# Tuning a nanobody against threonine dehydratase IlvA

The target is the biosynthetic L-threonine dehydratase IlvA from the Terrabacteria group.

Target sequence: MLDLGGNNDVSRYGEILERSLVHLGLKHYFLVDFPQEPGALRRFLDQVLGPNDDITLFEYVKRNNRETGEALVGIELGSAAELDGLLARMRATDLHIEVLEPGSPAYRYLL

Starting nanobody, numbered sequentially along its chain: EVQLLESGGGEVQPGGSLRLSCAASGFTVSSYYMSWYRQAPGKQREWVSTIYKIGVIEYAESVKGRFTISRDNAKNTLYLQMSSLRAEDTAVYYCAAEKKPSSDYDAADYWGQGTLVTVKP

Co-folded model of the target and the binder:
Amino acid sequence: MLDLGGNNDVSRYGEILERSLVHLGLKHYFLVDFPQEPGALRRFLDQVLGPNDDITLFEYVKRNNRETGEALVGIELGSAAELDGLLARMRATDLHIEVLEPGSPAYRYLL
Amino acid sequence: EVQLLESGGGEVQPGGSLRLSCAASGFTVSSYYMSWYRQAPGKQREWVSTIYKIGVIEYAESVKGRFTISRDNAKNTLYLQMSSLRAEDTAVYYCAAEKKPSSDYDAADYWGQGTLVTVKP
Repeated sequence: MLDLGGNNDVSRYGEILERSLVHLGLKHYFLVDFPQEPGALRRFLDQVLGPNDDITLFEYVKRNNRETGEALVGIELGSAAELDGLLARMRATDLHIEVLEPGSPAYRYLL
Repeated sequence: EVQLLESGGGEVQPGGSLRLSCAASGFTVSSYYMSWYRQAPGKQREWVSTIYKIGVIEYAESVKGRFTISRDNAKNTLYLQMSSLRAEDTAVYYCAAEKKPSSDYDAADYWGQGTLVTVKP
């Protein structure tokens, strides 16, 4: 729900800081298909975040002026070494999740 | 010392409105997942709404469209604007803060004392 009044940390930081964190493997982005039910985001974060990770971006993706359950999710890690654990916990969900690789067309278009 | 102090409760007629406030000290509201909960007499505490650190907002289905959560980072205060109030909204309303989200809604790190909202039958 993009209408949730979320702040986009990208617009507040400036591009240089974000690019540095991405380059260091500390910031990652995902497309996640959420069920349309209360608490879906909370359950997802409880399941996937490690003790030193946190969400940094959440925006619903609109397709052809239609709202979908698909959301752009940014997560910052405490260290780059925690990525494999994060991905394993994501795979253990029943959600469809796409990793947005830096340099991919989808990454550049959405970020 | 962390403190959460709720205010704004009172009596209201069905269909009326109230705004609850929760003044926080000892931490910055934008650094926590801030929530409202409520507990009617003899019932379990019920989650009402959460505003995430990044500003994402979720509501319980029973209040969606009638309640609005917000925060004022300069005043370090959380709000709950309640409208179209019904008898079943009668409860003690609690402000809560958690550093990390949990599926266990009773696992918040800090709780206020609560403020009573009574919707007259």

Every structure and outcome here comes from a model's prediction rather than an experiment.

## Step 1: I54E and P101S

Problem: Binder Ile54, in CDR2, lies against target strand residues Ile55 to Phe58, while CDR3's Pro101 touches target Leu45. Do I54E and P101S tighten or loosen the modelled complex?

Solution: They loosen it greatly, so the starting nanobody remains the working design. No reliable pose emerges. Glutamate probably suits this largely nonpolar patch poorly, and serine may make CDR3 floppier.

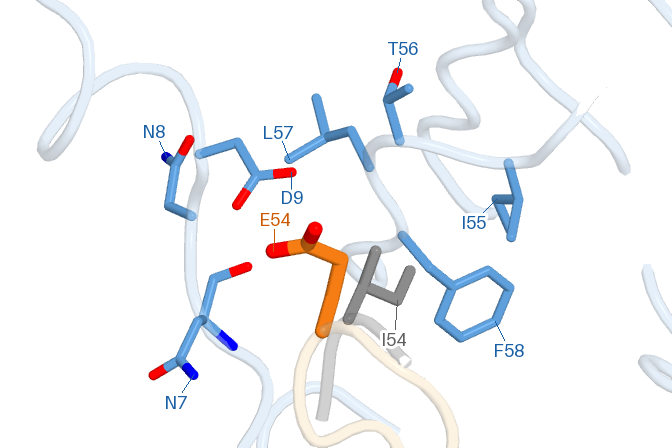
I54E overlaid on the earlier pose near target Ile55 to Phe58, with the old side chain gray, the new one orange and target residues blue. Dashes in these pictures mark polar contacts in a single prediction; the text goes by what most predictions agree on, which may be fewer bonds.

## Step 2: S35T and K100R

Problem: Binder Ser35, in CDR1, grazes target Arg42, and CDR3's Lys100 hydrogen-bonds to the target backbone at Gly50 and Asp53. Do S35T and K100R impair binding in the model?

Solution: No, predicted binding is enhanced, and both mutations enter the working design. Thr35 remains peripheral, while Arg100 bonds to the backbone of target Leu49 and Gly50 and rests against Pro51. Arginine's several hydrogen-bond donors may suit this loop, though its effect is not isolated.

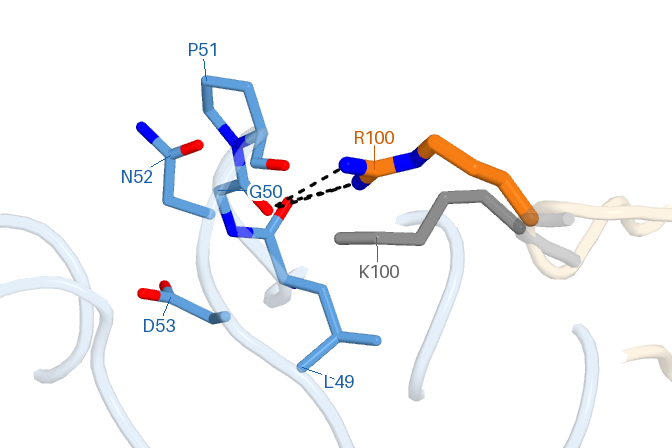
K100R beside target Leu49 to Asp53.

## Step 3: E98D and S102N

Problem: In the binder's CDR3, Glu98 forms a salt bridge with target Arg42, and the Ser102 backbone hydrogen-bonds to the same residue. What happens to computed binding with E98D and S102N?

Solution: Predicted binding falls sharply, and neither mutation is kept. The model cannot place this variant with confidence. The shorter aspartate may fail to reach the arginine, or asparagine may disturb the loop.

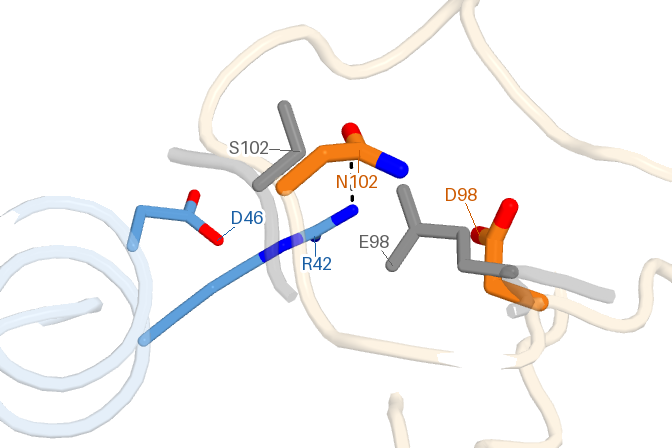
E98D and S102N near target Arg42 and Asp46.

## Step 4: R100I and P101D

Problem: Binder Arg100 contacts target Leu49 to Pro51, and binder Pro101 covers target Leu45 and Leu49. Is weaker binding predicted with R100I and P101D?

Solution: Yes, much weaker binding is predicted, and the working design stands. There is no dependable pose to inspect. Isoleucine's side chain cannot donate hydrogen bonds, and aspartate would bring a charge to two leucines, so either could be costly.

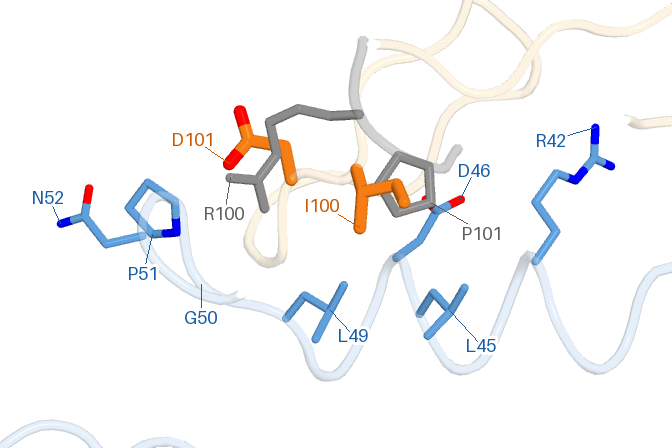
R100I and P101D near target Leu45, Leu49, Gly50 and Pro51.

## Step 5: T50D and S102F

Problem: Binder Thr50, in CDR2, and the backbone of binder Ser102 both hydrogen-bond to target Arg42. Do T50D and S102F tighten or loosen the computed complex?

Solution: They loosen it severely and are dropped. With no trustworthy pose, the cause is uncertain. Aspartate near arginine looks attractive, but burying another acid near binder Glu98 may cost more than it returns, and phenylalanine may also fit poorly.

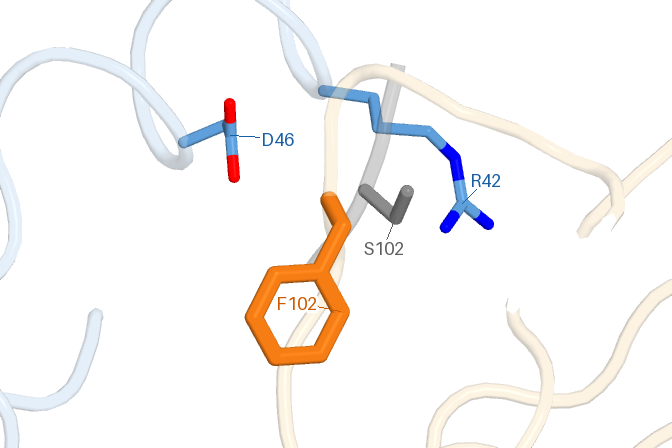
S102F near target Arg42 and Asp46.

## Step 6: V56M and Y105N

Problem: Binder Val56, in CDR2, touches target Phe58, and CDR3's Tyr105 leans on target Arg42. Is predicted binding impaired by V56M and Y105N?

Solution: Not at all; it improves in the model, and both mutations are carried forward. Met56 reaches target Leu41 as well as Phe58. Asn105 only brushes Arg42, which also loses its bonds to binder Thr50 and Glu98. Extra nonpolar packing may compensate, but the contacts do not fully explain the gain.

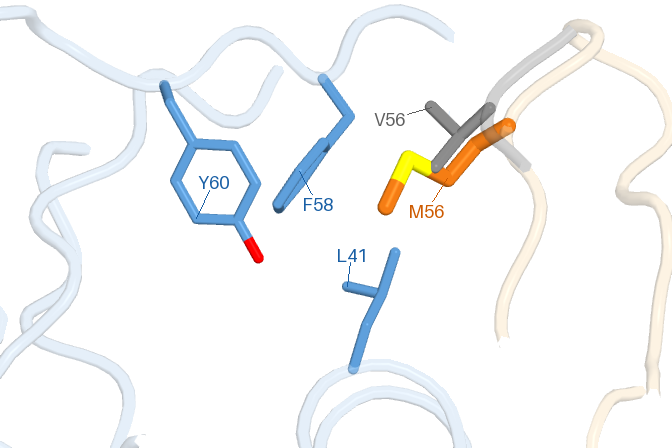
V56M beside target Leu41, Phe58 and Tyr60.

## Step 7: M56L and P101W

Problem: Binder Met56 touches target Leu41 and Phe58, while binder Pro101 sits on target Leu45 and Leu49. Suppose M56L and P101W are introduced: what happens to modelled binding?

Solution: Computed binding decreases steeply, so both are discarded. Leu56 keeps the same partners, and Trp101 spreads over target Arg42, Leu45, Asp46 and Leu49, hydrogen-bonding to Asp46. However, binder framework residues Tyr37 and Trp47 lose contacts with target Arg42 and Pro38, respectively. The large ring may gain its contacts by shifting the nanobody out of position.

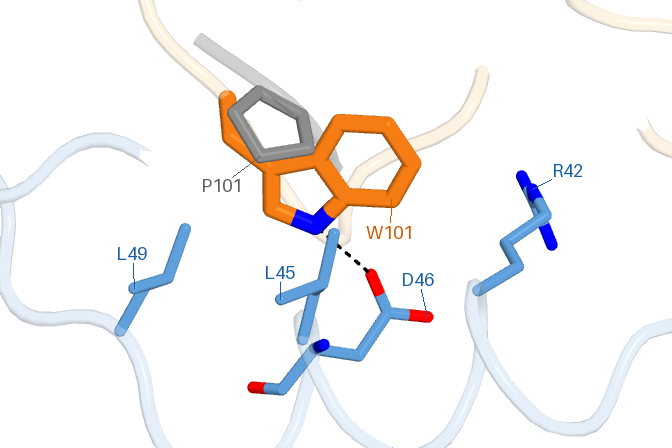
P101W near target Arg42, Leu45, Asp46 and Leu49, with the old binder overlaid on the new pose.

## Step 8: T50Q and R100F

Problem: Binder Thr50 now scarcely meets target Arg42, and binder Arg100 bonds to the target backbone at Leu49 and Gly50. Is the variant with T50Q and R100F expected to bind less well than the working design?

Solution: Yes, far weaker binding is predicted, and neither mutation stays. The model finds no convincing arrangement. Phenylalanine cannot replace arginine's hydrogen bonds, and glutamine may crowd target Arg42.

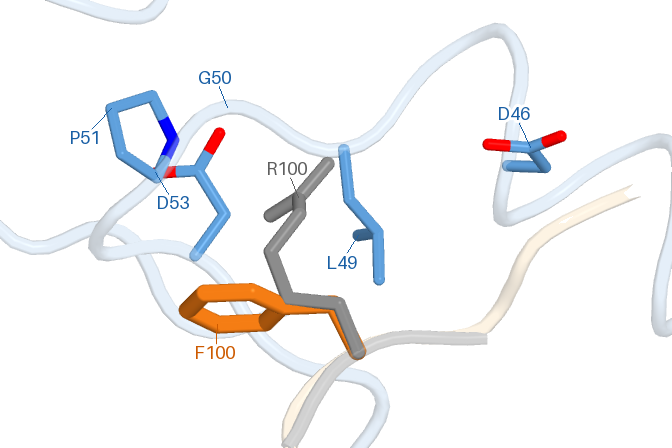
R100F overlaid on the earlier pose near target Leu49, Gly50 and Pro51.

## Step 9: E58K and S102M

Problem: Binder Glu58, in CDR2, hydrogen-bonds to the backbone of target Ala40, Leu41 and Arg42. The binder's Ser102 backbone also bonds to Arg42. Do E58K and S102M tighten or loosen the modelled complex?

Solution: They loosen it drastically and are set aside. No pose is reliable. Glutamate probably caps the start of a target helix, where exposed backbone NH groups welcome a negative charge. Lysine could not do this, although methionine may share the blame.

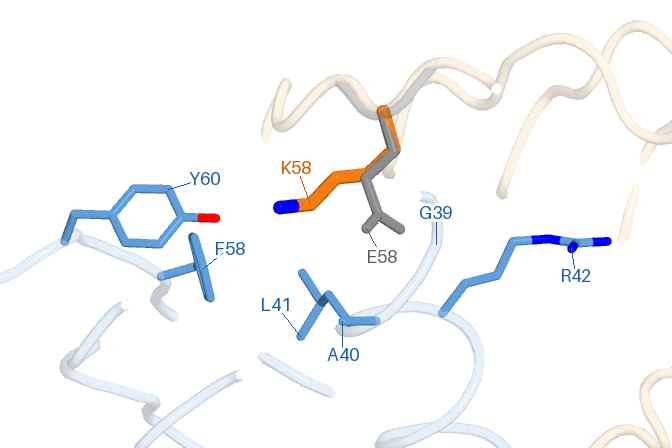
E58K overlaid on the earlier pose near target Gly39 to Arg42.

## Step 10: K53G and S103Y

Problem: Binder Lys53, in CDR2, forms a salt bridge with target Asp54, and CDR3's Ser103 bonds to target Asp46 through both backbone and side chain. Do K53G and S103Y impair computed binding?

Solution: Yes, predicted binding is impaired, and the working design is unchanged. Gly53 has no stable contact. Tyr103 keeps the backbone bond, lies against target Arg42, Arg43 and Asp46, and hydrogen-bonds to Arg43. These additions apparently fail to repay the lost salt bridge and serine side-chain bond.

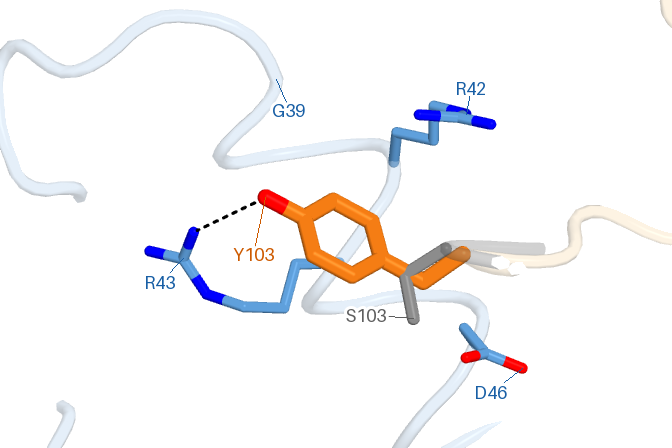
S103Y beside target Arg42, Arg43 and Asp46.

## Step 11: I54H and S103N

Problem: Binder Ile54 rests along target Ile55 to Leu57, and binder Ser103 holds target Asp46. How does predicted binding respond to I54H and S103N?

Solution: It drops greatly in the model, and both mutations are rejected. No credible pose is available. Histidine may be too polar or the wrong shape for the strand, while asparagine may not reproduce serine's compact hydrogen bonding.

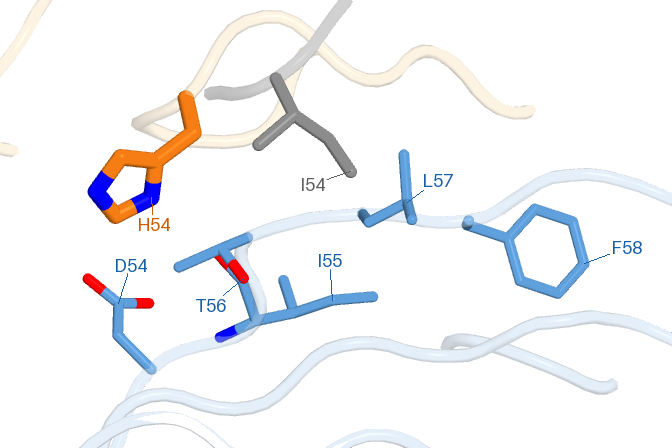
I54H beside target Asp54 to Phe58.

## Step 12: M56V and R100V

Problem: Binder Met56 touches target Leu41 and Phe58, and binder Arg100 engages target Leu49 and Gly50. Would the variant with M56V and R100V be expected to bind less well?

Solution: Yes, weaker binding is predicted, so the pair is not retained. Val56 touches only target Phe58, and Val100 makes no lasting contact. Losing arginine's bonds to the target backbone is a plausible cause, possibly alongside the reduced packing.

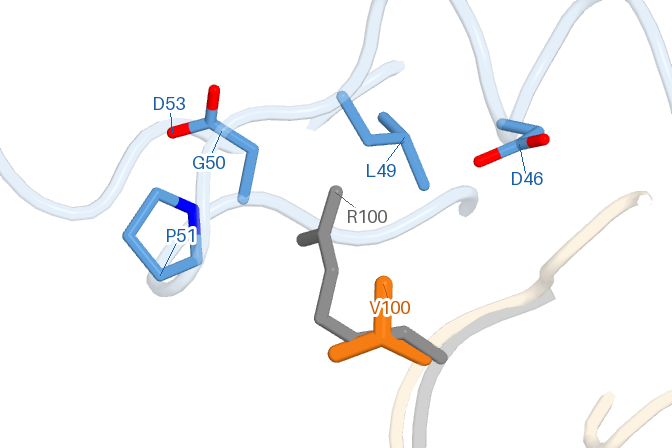
R100V near target Leu49, Gly50 and Pro51.

## Step 13: S102L and N105L

Problem: Binder Ser102 bonds through its backbone to target Arg42, which binder Asn105 only skims. Do S102L and N105L tighten or loosen the predicted complex?

Solution: They loosen it greatly, and neither is adopted. The leucines preserve those contacts, and binder Thr50 and Glu98 regain their bonds to Arg42. Binder Arg100, however, loses its packing against target Leu49 and its bond to Gly50. These mixed changes do not explain so large a decline.

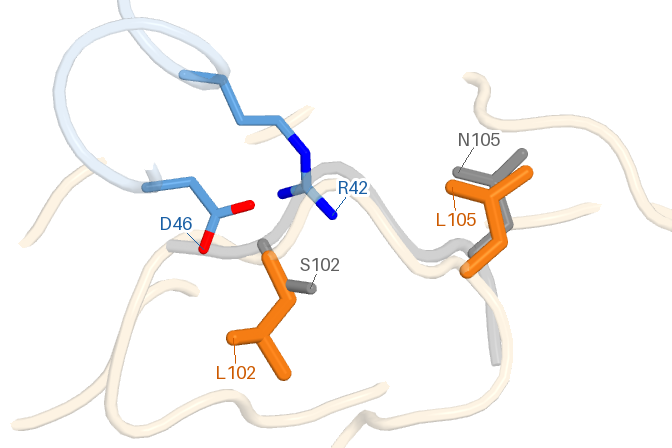
S102L and N105L near target Arg42 and Asp46.

## Step 14: R100Q and S102H

Problem: Binder Arg100 bonds to the backbone of target Leu49 and Gly50, and binder Ser102 to target Arg42. Is modelled binding impaired by R100Q and S102H?

Solution: No, predicted binding is roughly preserved, though the working design stays as it is. Gln100 touches target Leu49 and bonds to the backbone of Gly50, Pro51 and Asp53, while His102 keeps the backbone bond to Arg42. This suggests that hydrogen bonding matters more than charge at binder position 100.

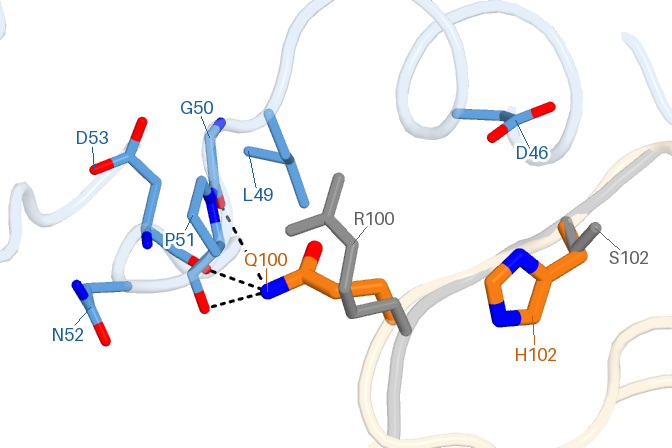
R100Q and S102H near target Asp46 and Leu49 to Asp53.

## Step 15: E58D and S102L

Problem: Binder Glu58 bonds to the target backbone from Ala40 to Arg42, and binder Ser102 also holds Arg42. If E58D and S102L are introduced, what happens to predicted binding?

Solution: Computed binding decreases sharply, and both are left behind. Asp58 bonds only to the backbone of target Gly39, while Leu102 retains its backbone bond. Aspartate seems too short to cap the helix well, but S102L also features in the loss at step 13.

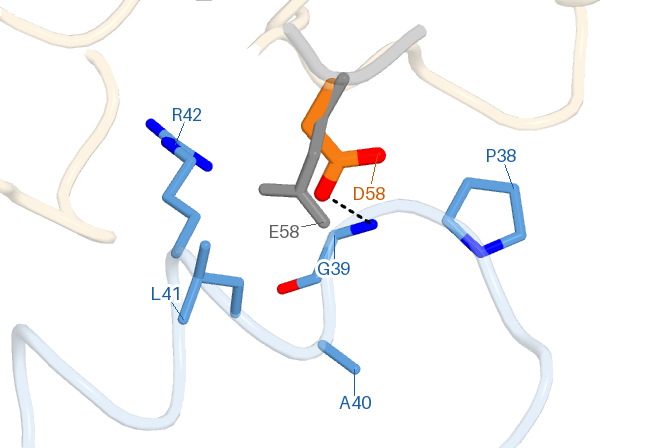
E58D beside target Pro38 to Arg42.

## Step 16: Y33H and M56V

Problem: Binder Tyr33, in CDR1, hydrogen-bonds to target Asp54, and binder Met56 contacts target Leu41 and Phe58. Is poorer binding expected with Y33H and M56V?

Solution: No, better binding is predicted, and both join the working design. His33 keeps the Asp54 bond, and Val56 touches only Phe58. Target Arg42 regains its bonds to binder Thr50 and Glu98 and rests against binder Tyr52, although a few contacts elsewhere disappear. The smaller residues may let the nanobody settle around that arginine. M56V also appears in the loss at step 12, so its companion mutation seems to matter.

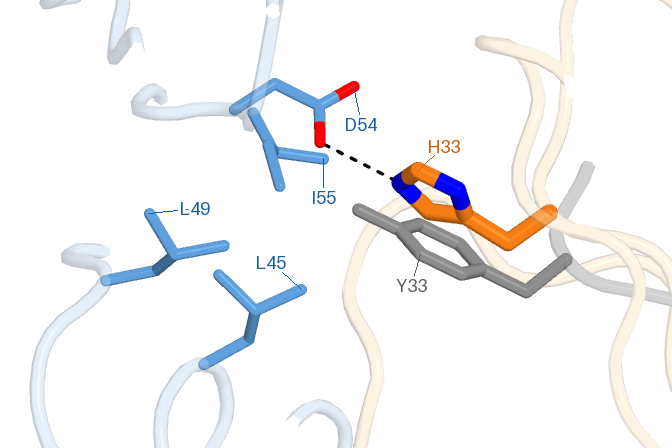
Y33H near target Leu45, Leu49, Asp54 and Ile55.

## Step 17: H33G and S102G

Problem: Binder His33 bonds to target Asp54, and the binder's Ser102 backbone to target Arg42. Do H33G and S102G tighten or loosen the modelled complex?

Solution: They loosen it severely and are not kept. Gly102 preserves the backbone bond, but Gly33 has no steady partner. Binder Arg100 loses its bonds to target Asp46, and binder Pro101 leaves target Leu45. The missing histidine and a more flexible CDR3 could both contribute.

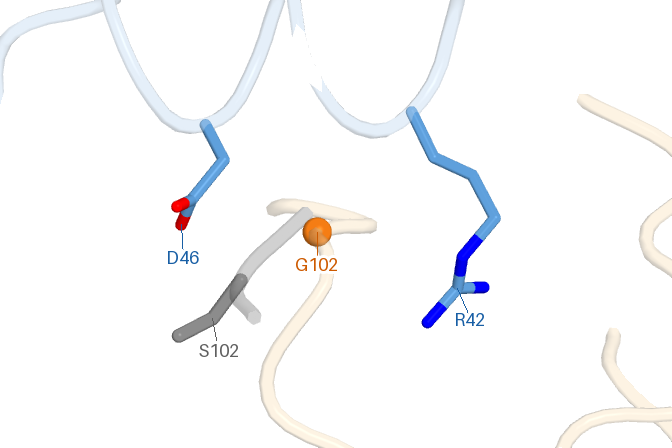
S102G near target Arg42 and Asp46.

## What the target wants

The best design comes from step 16 and is predicted to bind far better than the start. It carries Y33H, S35T, K100R and Y105N, with position 56 back at valine.

Final sequence: EVQLLESGGGEVQPGGSLRLSCAASGFTVSSYHMTWYRQAPGKQREWVSTIYKIGVIEYAESVKGRFTISRDNAKNTLYLQMSSLRAEDTAVYYCAAEKRPSSDNDAADYWGQGTLVTVKP

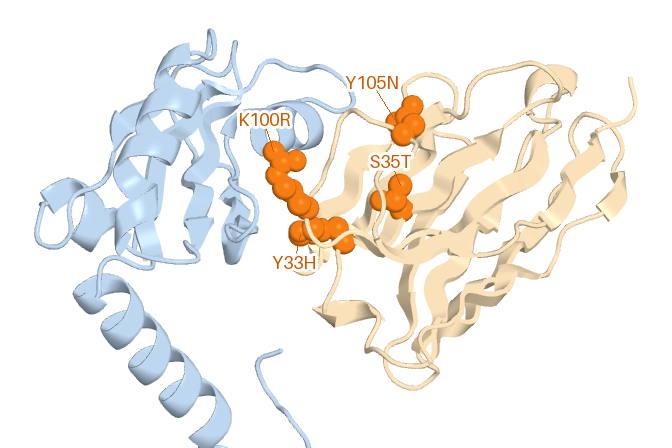
The final complex, with the target pale blue, the binder pale orange and side chains that differ from the start as orange spheres.

Because the mutations come in pairs, preferences at single positions are inferences. The predictions favor a binder that surrounds target Arg42, with hydrogen bonds from Tyr37, Thr50 and the Ser102 backbone, a salt bridge from Glu98, and aromatic packing from Trp47 and Tyr52. Nearby, binder Glu58 offers the reach and charge to cap the target helix.

They also favor modestly sized nonpolar side chains on the binder: Ile54 along the target strand, valine or methionine at 56 against target Phe58, and Pro101 on target Leu45. Around these, binder His33 and Lys53 pair with target Asp54, and binder Ser103 with target Asp46. Binder position 100 suits a long hydrogen-bond donor, such as arginine or glutamine, that can reach the target backbone.

The predictions disfavor variants with polar residues at binder position 54, nonpolar ones at 100, a replacement for Thr50 or Pro101, shortened acids at 58 or 98, lysine at 58, or glycine at 33 or 53. Serine is the safest choice at 102, where histidine is the only replacement tried that appears in a variant without a loss. Extra contacts from a bulky residue do not by themselves promise better predicted binding.